Designing an antibody Fv against a YopX domain protein

How can a binder cover greasy side chains without stranding the charged ones beside them? That is the problem posed by this site on a YopX domain-containing protein from Bacillota, where strands and loops mix aromatic and aliphatic residues with acidic ones.

Target sequence: MAKFEWIEFEVTEDIYWDDWGRFVKVFSKGQICKGKLYDDGVIVAESPYYEGISDSVDLSRIKILHDN

Starting Fv: VH: EVQLLESGGGLVRPGGSLRLSCAASEFTIRRFSMVWVRQAPGKGLEWVSAISRFGGASYYADSVKSRFTISRDNSKNTLYLQMNSLRAEDTAVYYCARTERASHHDYDLWGRGTLVTVSS VL: QSVLTQPPSVSAAPGQKVAVSCSGSSSIDGNFKISWYQQLPGTAPKLLIYDNYRRPSGIPDRFSGSKSGTSATLGITGLQTGDEADYYCGTFDSEQRIPVFGGGTRLTVL

Backbone model:
Amino acid sequence: MAKFEWIEFEVTEDIYWDDWGRFVKVFSKGQICKGKLYDDGVIVAESPYYEGISDSVDLSRIKILHDN
Amino acid sequence: EVQLLESGGGLVRPGGSLRLSCAASEFTIRRFSMVWVRQAPGKGLEWVSAISRFGGASYYADSVKSRFTISRDNSKNTLYLQMNSLRAEDTAVYYCARTERASHHDYDLWGRGTLVTVSS
Amino acid sequence: QSVLTQPPSVSAAPGQKVAVSCSGSSSIDGNFKISWYQQLPGTAPKLLIYDNYRRPSGIPDRFSGSKSGTSATLGITGLQTGDEADYYCGTFDSEQRIPVFGGGTRLTVL
Repeated sequence: MAKFEWIEFEVTEDIYWDDWGRFVKVFSKGQICKGKLYDDGVIVAESPYYEGISDSVDLSRIKILHDN
Repeated sequence: EVQLLESGGGLVRPGGSLRLSCAASEFTIRRFSMVWVRQAPGKGLEWVSAISRFGGASYYADSVKSRFTISRDNSKNTLYLQMNSLRAEDTAVYYCARTERASHHDYDLWGRGTLVTVSS
Repeated sequence: QSVLTQPPSVSAAPGQKVAVSCSGSSSIDGNFKISWYQQLPGTAPKLLIYDNYRRPSGIPDRFSGSKSGTSATLGITGLQTGDEADYYCGTFDSEQRIPVFGGGTRLTVL
């Protein structure tokens, strides 16, 4: 089983996911979200606009919160 | 067991209509883009249609546009393909499949298929 | 006109290895991602390879994938009679914005 830890992050730029060549906005700048941080550095989060739809988020468009 | 099961295939005359169903077990189709792929007897695989995991968007091969309609009922965990104005070249085994990948061509789960025969 | 071209058939004896090719047309972006499917006689297709070379859980490592430019190859080693099947490559045609399959390759294990 892949290990992960729960984290909070702030969205710093709108995030879009591909949908058959169209880009769907799945996070908006300023949102505070929860995600799973995996050992390989990938963060997977559920979109607040689409219940149950999760995918990797572009790390350049978020800021992890509650780091010491 | 995680599976997909198609039903609704059969013999129909040209110009007729048929509705295929694809019931999902032990996973929720809401989280996935769902597709239909068909295979004419003795021929290869042909993608037919998809419905987005985001909802609200459906996609079709040119050969079936305006005649076929993909839909799903998340409360019944079932995918549908409404086929109208059927032609002989629509004769095929129809498979439903799922993918959640952005590539849109990696189908990790397939049904057993249901045969549609369009003949006079 | 097929976007993906495969040889119609290949064959080899049990225990040997084979390669199944899949050539993209000139309209295919050289960065395309390819999947491979196995279809045993009378059954639905099964995903063997995705993202050019990755294996889903449960697929043995004697199945391998590689890509060079617009061409891809499925490799099968240690051939077994149970590998006799049709094999399809698939990709996303970014120009038409649809998934496409190759024409399929029938593997015969002699």

All structures and outcomes here are computed predictions, untested by experiment. The prefixes H: and L: mark the binder's heavy and light chains, each numbered sequentially, and unprefixed residues belong to the target. Each trial mutates the parent, meaning the best design so far.

Trial 1. H:Ala57Ser alters a CDR-H2 residue that only grazes Asp19 and Arg22. Which direction does predicted binding move? Result: Nowhere much, and the parent stays. The new hydroxyl hydrogen-bonds to Arg22, but may only be replacing water as that residue's partner.

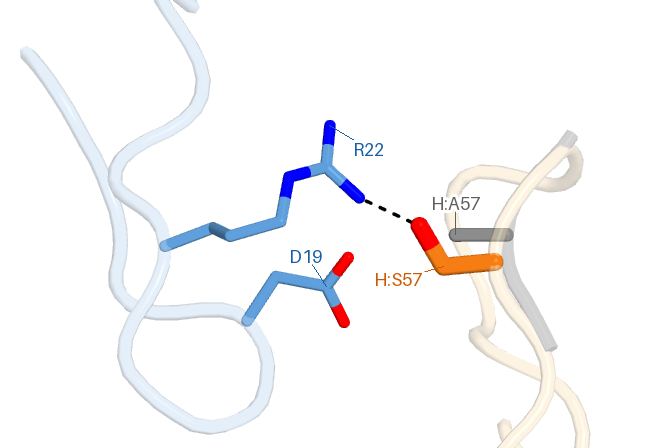
H:Ala57Ser beside Asp19 and Arg22, with the old side chain gray, the new one orange and target residues blue. Throughout, dashed lines are the polar contacts of just the one model drawn; a bond that most other predictions lack is treated as absent in the text.

Trial 2. H:Phe54Thr replaces a CDR-H2 ring that rests against Trp17, Asp19, Val24, Val26, Tyr50 and Ile53. Is this a help, a hindrance or neither for predicted binding? Result: A major hindrance, and it is dropped. No reliable pose emerges. Threonine is probably too small and polar for this largely hydrophobic patch.

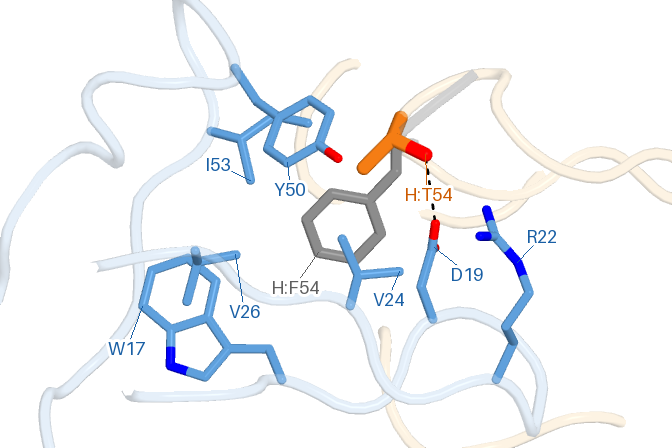
H:Phe54Thr with Trp17, Asp19, Arg22, Val24, Val26, Tyr50 and Ile53.

Trial 3. H:Arg31Gly, H:Phe54Ile and L:Arg97Ala come together. H:Arg31 in CDR-H1 lies against Gly52, H:Phe54 covers the hydrophobic patch, and L:Arg97 in CDR-L3 meets Gly21. What would you expect of binding? Result: Expect much weaker binding, so the parent stays. The complex cannot be placed with confidence. Three contacting side chains change at once, and none can be blamed individually.

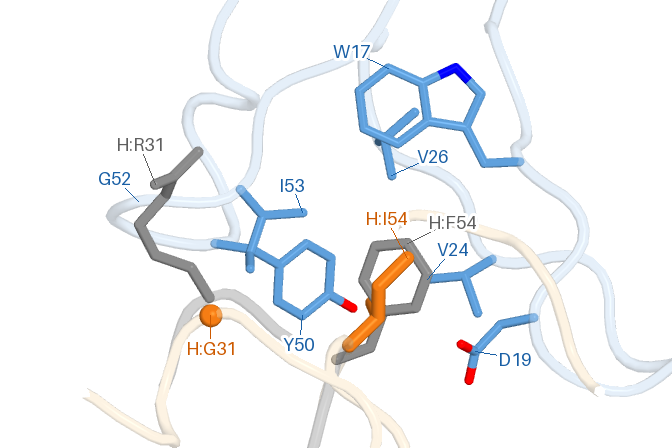
H:Phe54Ile and H:Arg31Gly with Trp17, Asp19, Val24, Val26, Tyr50, Gly52 and Ile53.

Trial 4. H:Gly55Leu and H:Ser58Pro change CDR-H2 residues with no lasting target contact, while L:Arg97Ala shortens the side chain on Gly21. How would they change the modelled interaction? Result: They would weaken it, and are discarded. H:Leu55 brushes Arg22, H:Pro58 makes no stable contact, and L:Ala97 only skims Trp20 and Gly21. Elsewhere, H:His104 gains a hydrogen bond to the Asp18 backbone and L:Arg54 a salt bridge with Asp40. Lost packing or a backbone constrained by proline might outweigh these gains, but the causes are not separated.

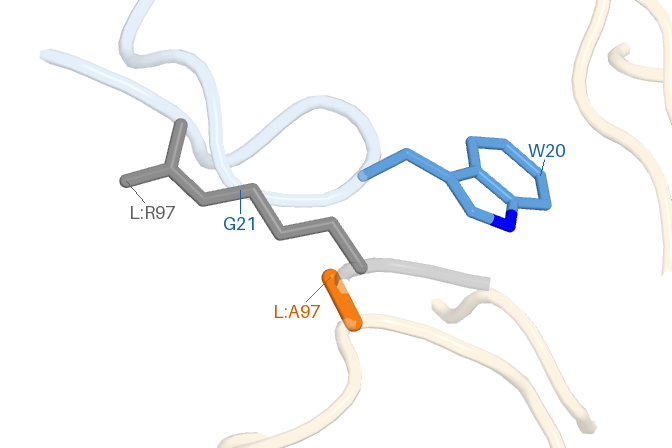
L:Arg97Ala beside Trp20 and Gly21.

Trial 5. H:Ser52Glu replaces a CDR-H2 serine that hydrogen-bonds to Asp19. Would you expect it to destabilise the complex? Result: Yes, severe destabilisation is predicted, and the serine stays. No dependable pose is found. Glutamate probably both crowds the spot and repels Asp19, where the small hydroxyl could donate a hydrogen bond.

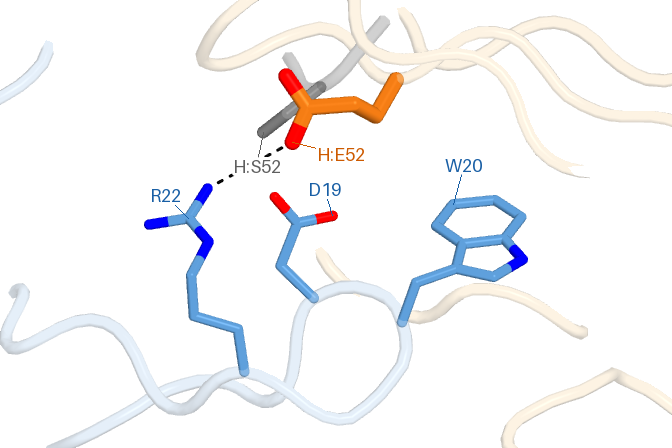
H:Ser52Glu near Asp19, Trp20 and Arg22.

Trial 6. H:Ser33Thr, H:Arg101Leu and L:Pro99Tyr are combined. H:Ser33 in CDR-H1 sits against Trp20, H:Arg101 in CDR-H3 has no persistent contact, and L:Pro99 in CDR-L3 grazes Trp20. Which way does predicted binding move? Result: Upward, and this becomes the parent. H:Thr33 keeps the Trp20 contact, H:Leu101 brushes Asp55, and L:Tyr99 has no firm contact. H:Arg30 now meets Ile53, H:Arg53 hydrogen-bonds to the Asp18 backbone, and H:His105 bonds to Asp18. Meanwhile H:Arg31 leaves Gly52, and H:His104 loses its bonds to Asp18 and the Trp20 backbone. The benefit may come from the loops resettling, and no single mutation can claim it.

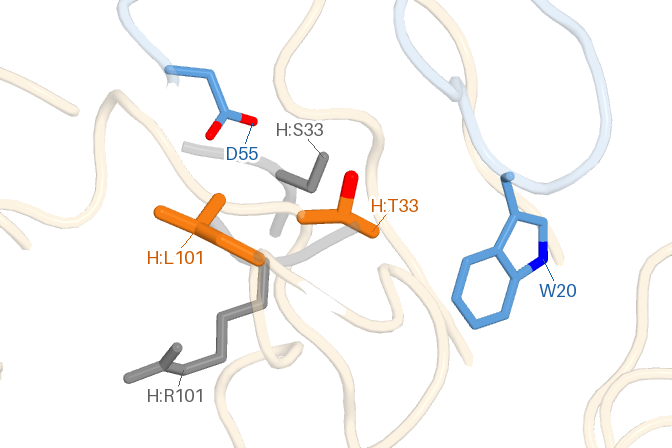
H:Ser33Thr and H:Arg101Leu with Trp20 and Asp55.

Trial 7. L:Phe92Lys exchanges a CDR-L3 ring lying on Trp20 and Gly21 for a positive side chain. What is your verdict for predicted binding: help, hindrance or neither? Result: A hindrance, so phenylalanine stays. Lysine forms a salt bridge with Asp18 and still touches Trp20, but the pose shifts. H:Arg30 loses Ile53 and the Glu51 backbone, and H:Arg53 loses the Asp18 backbone. New contacts from H:Arg31 to Gly52 and from H:Tyr59 to Asp19 apparently cannot compensate. The ring may seat the binder better than a flexible, charged chain does.

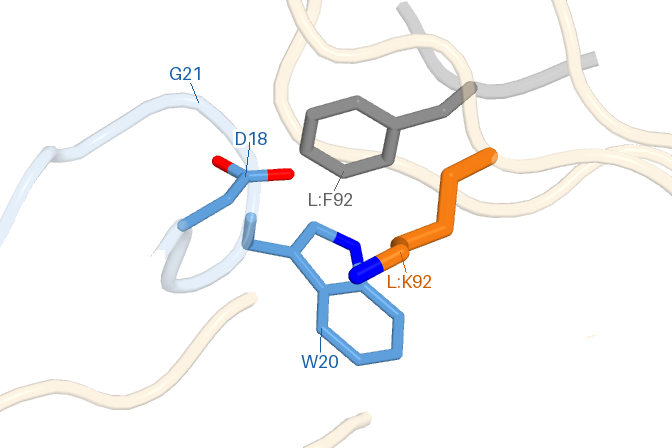
L:Phe92Lys with Asp18, Trp20 and Gly21.

Trial 8. H:Phe32Tyr, H:His104Ser and L:Arg97Ser are made together. H:Phe32 in CDR-H1 has no regular contact, and H:His104 in CDR-H3 skims Asp18, Trp20 and Asp55. L:Arg97 now rests on Arg22 and hydrogen-bonds to Trp20 through its own backbone. What would you expect? Result: Expect roughly unchanged binding, and the parent stays. H:Tyr32 forms no lasting contact and H:Ser104 grazes Asp18, while H:Tyr107 leaves Trp20. L:Ser97 loses Arg22 but keeps the backbone bond, which may explain the tolerance.

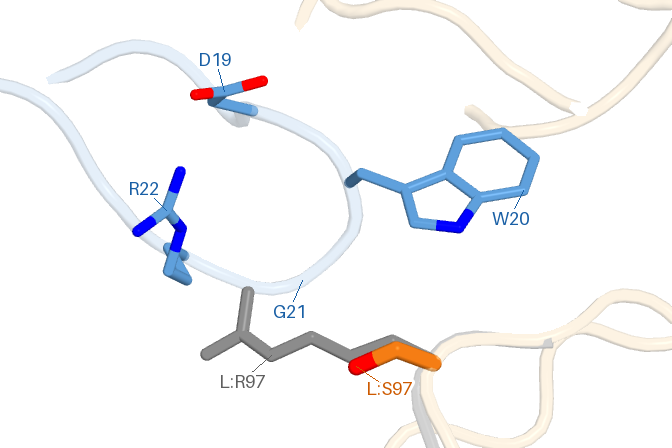
L:Arg97Ser with Asp19, Trp20, Gly21 and Arg22.

Trial 9. H:Arg31Gly removes a side chain from a residue that now hydrogen-bonds to the backbone of Ser54. How would this change the modelled interaction? Result: It likely wouldn't, and it is not kept. Glycine merely brushes Gly52 and Ile53, and H:Arg30 loses its packing against Ile53. These contacts seem to contribute little.

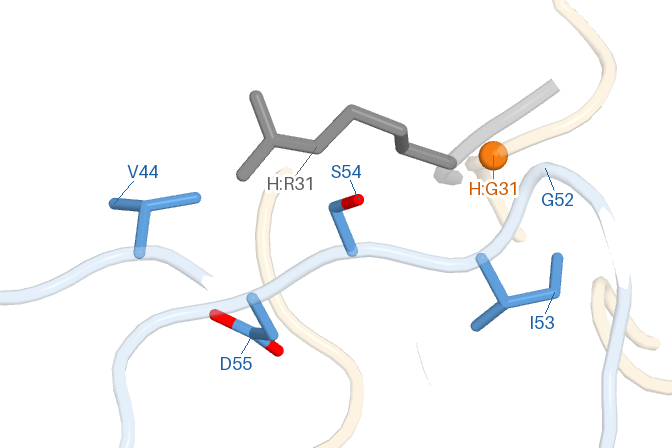
H:Arg31Gly near Val44, Gly52, Ile53, Ser54 and Asp55.

Trial 10. H:Phe54Lys, H:Tyr107Phe and L:Ile98Tyr are combined. H:Phe54 still covers the hydrophobic patch, H:Tyr107 in CDR-H3 leans on Trp20, and L:Ile98 in CDR-L3 just reaches Trp20. Would you expect destabilisation? Result: Yes, the modelled complex is greatly destabilised, and the set is dropped. No trustworthy pose remains. Placing lysine's charge in the patch is a plausible cause, though the other mutations cannot be cleared.

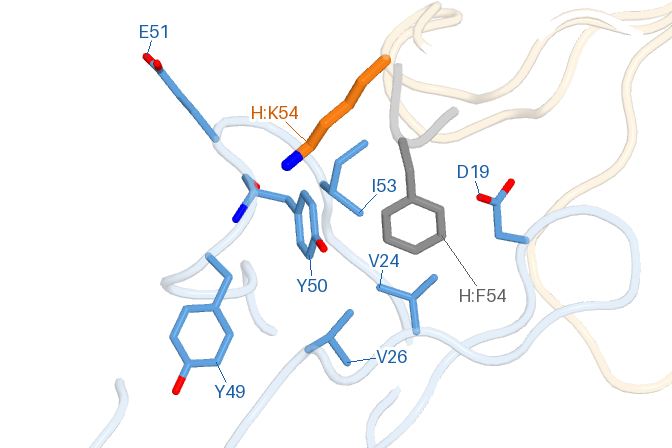
H:Phe54Lys, laid onto the parent's pose, with Asp19, Val24, Val26, Tyr49, Tyr50, Glu51 and Ile53.

Trial 11. H:Leu101Ile reshapes a side chain in slight contact with Asp55. Which direction does predicted binding move? Result: It stays flat, and leucine is retained. Isoleucine grazes Asp55 too, and so faint a contact probably cannot distinguish the isomers.

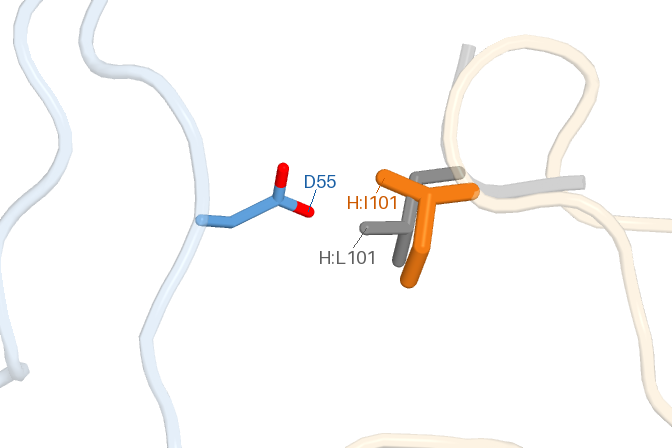
H:Leu101Ile beside Asp55.

Trial 12. H:Phe54Ile, alone, replaces the ring that meets Trp17, Asp19, Val24, Val26, Tyr50 and Ile53. Help, hindrance or neither for predicted binding? Result: A help, giving a new parent. Isoleucine keeps those neighbours, the backbones of H:Arg53, H:Ile54 and H:Gly55 gain hydrogen bonds to Asp19, and H:Ser52 packs against it. A compact hydrophobe may let the loop close around the aspartate while covering the patch better than threonine could. The loss in trial 3 may therefore reflect the accompanying mutations or the earlier parent.

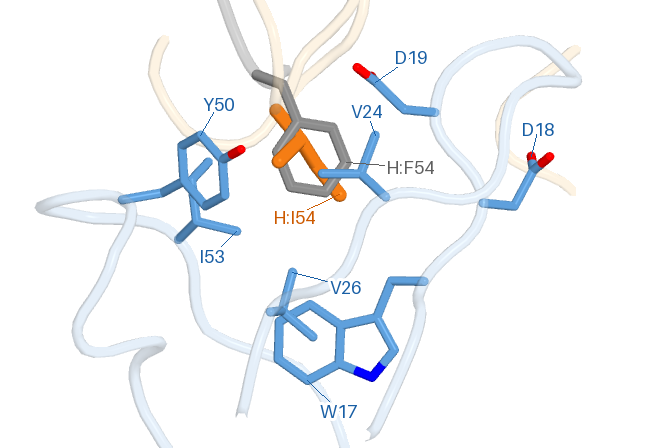
H:Phe54Ile with Trp17, Asp18, Asp19, Val24, Val26, Tyr50 and Ile53.

Trial 13. H:Gly55Leu, alone, adds a side chain where glycine's backbone now hydrogen-bonds to Asp19. What would you expect? Result: Expect stronger binding, and this becomes the parent. Leucine preserves the bond and settles against Asp19, Arg22, Val24 and Tyr50, probably extending the nonpolar cover beside H:Ile54. In trial 4, with different companions and an earlier parent, it only brushed Arg22.

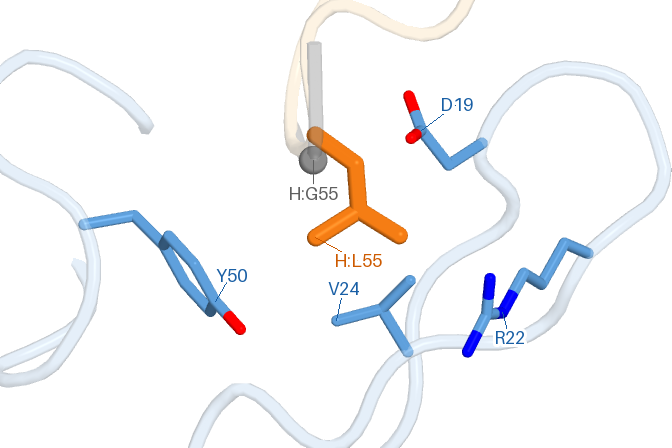
H:Gly55Leu with Asp19, Arg22, Val24 and Tyr50.

Trial 14. L:Asp29Ser removes a charge from a CDR-L1 position with no sustained target contact. How would it change the modelled interaction? Result: Hardly at all, so the parent stays. Serine is also out of reach, and the charge seems too remote to matter.

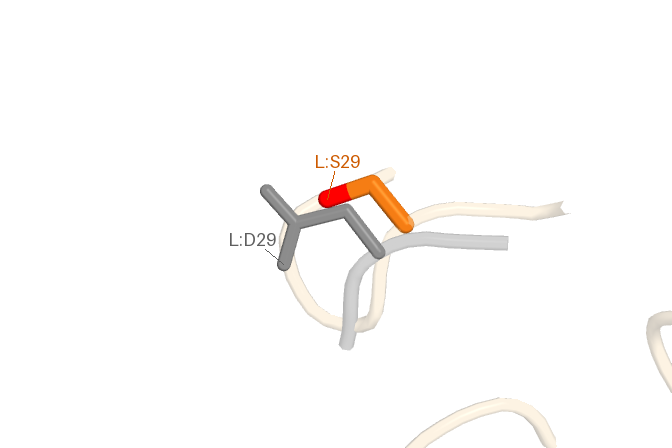
L:Asp29Ser, with no target residue close enough to draw.

Trial 15. L:Ile34Val shortens another CDR-L1 residue lacking stable target contact. Would you expect it to destabilise the complex? Result: No, predicted stability is about the same, and the parent stays. Valine also stays clear of the target, so the small trim presumably leaves the interface undisturbed.

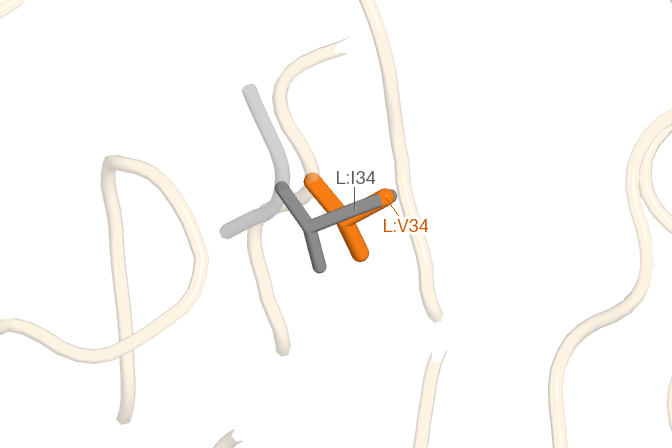
L:Ile34Val, with no target residue near enough to show.

Trial 16. H:His104Ser, alone, replaces the ring that skims Asp18, Trp20 and Asp55. Which way does predicted binding move? Result: It stays about level, and histidine is retained. Serine makes no lasting contact, suggesting that those glancing touches add little.

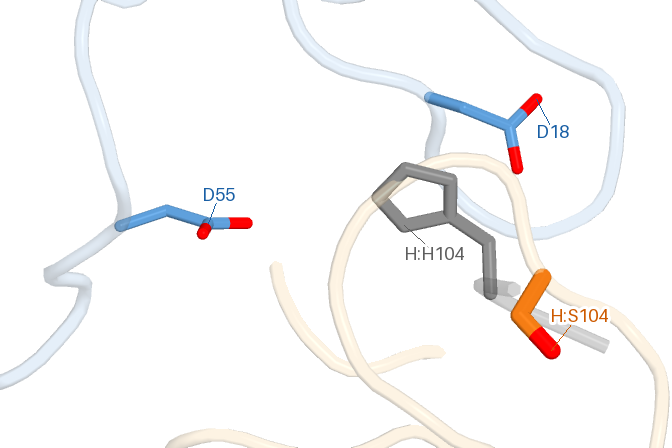
H:His104Ser near Asp18 and Asp55.

The best design is the one from trial 13, carrying H:Ser33Thr, H:Phe54Ile, H:Gly55Leu, H:Arg101Leu and L:Pro99Tyr. It is predicted to bind far better than the starting Fv, with a confidently modelled interface.

Final Fv: VH: EVQLLESGGGLVRPGGSLRLSCAASEFTIRRFTMVWVRQAPGKGLEWVSAISRILGASYYADSVKSRFTISRDNSKNTLYLQMNSLRAEDTAVYYCARTELASHHDYDLWGRGTLVTVSS VL: QSVLTQPPSVSAAPGQKVAVSCSGSSSIDGNFKISWYQQLPGTAPKLLIYDNYRRPSGIPDRFSGSKSGTSATLGITGLQTGDEADYYCGTFDSEQRIYVFGGGTRLTVL

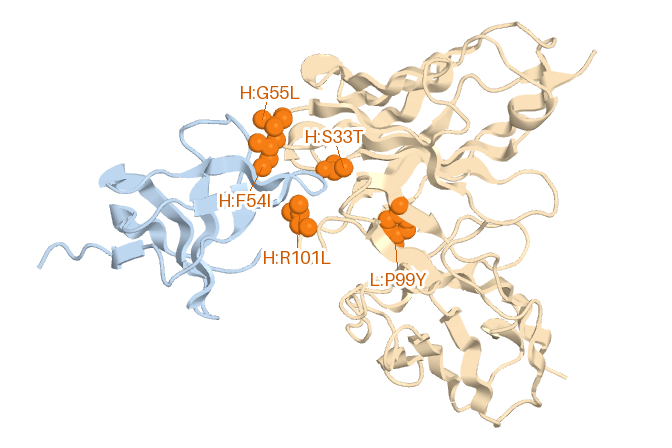
The whole final complex, with the target pale blue, the binder pale orange and side chains that differ from the start as orange spheres.

What does this target want? The predictions favor an interface centred on CDR-H2, with hydrophobic side chains, best of those tried H:Ile54 and H:Leu55, over the patch around Trp17, Val24, Tyr50 and Ile53. They favor neutral hydrogen-bond donors around Asp19, supplied by the small H:Ser52 and the loop's backbone. Nearby, H:Arg53 pairs with Asp55, H:His105 bonds to Asp18, and H:Arg30 reaches the Glu51 backbone and Ile53.

Trp20 is the other centre, enclosed by the small H:Thr33 and H:Ala50 and by the rings of H:Trp47, H:Tyr59, H:His105, H:Tyr107, L:Phe92 and, in the final model, L:Tyr99. The backbone of L:Arg97 adds a hydrogen bond to it. Many of these positions are never varied alone, so their roles are inferred from the model.

The predictions argue against an acid at H:52, a small polar residue or probably a charge at H:54, and trading the L:Phe92 ring for lysine, even with a salt bridge gained. Little is predicted to come from the changes tried at H:31, H:57, H:104 or CDR-L1, or from swapping isomers at H:101.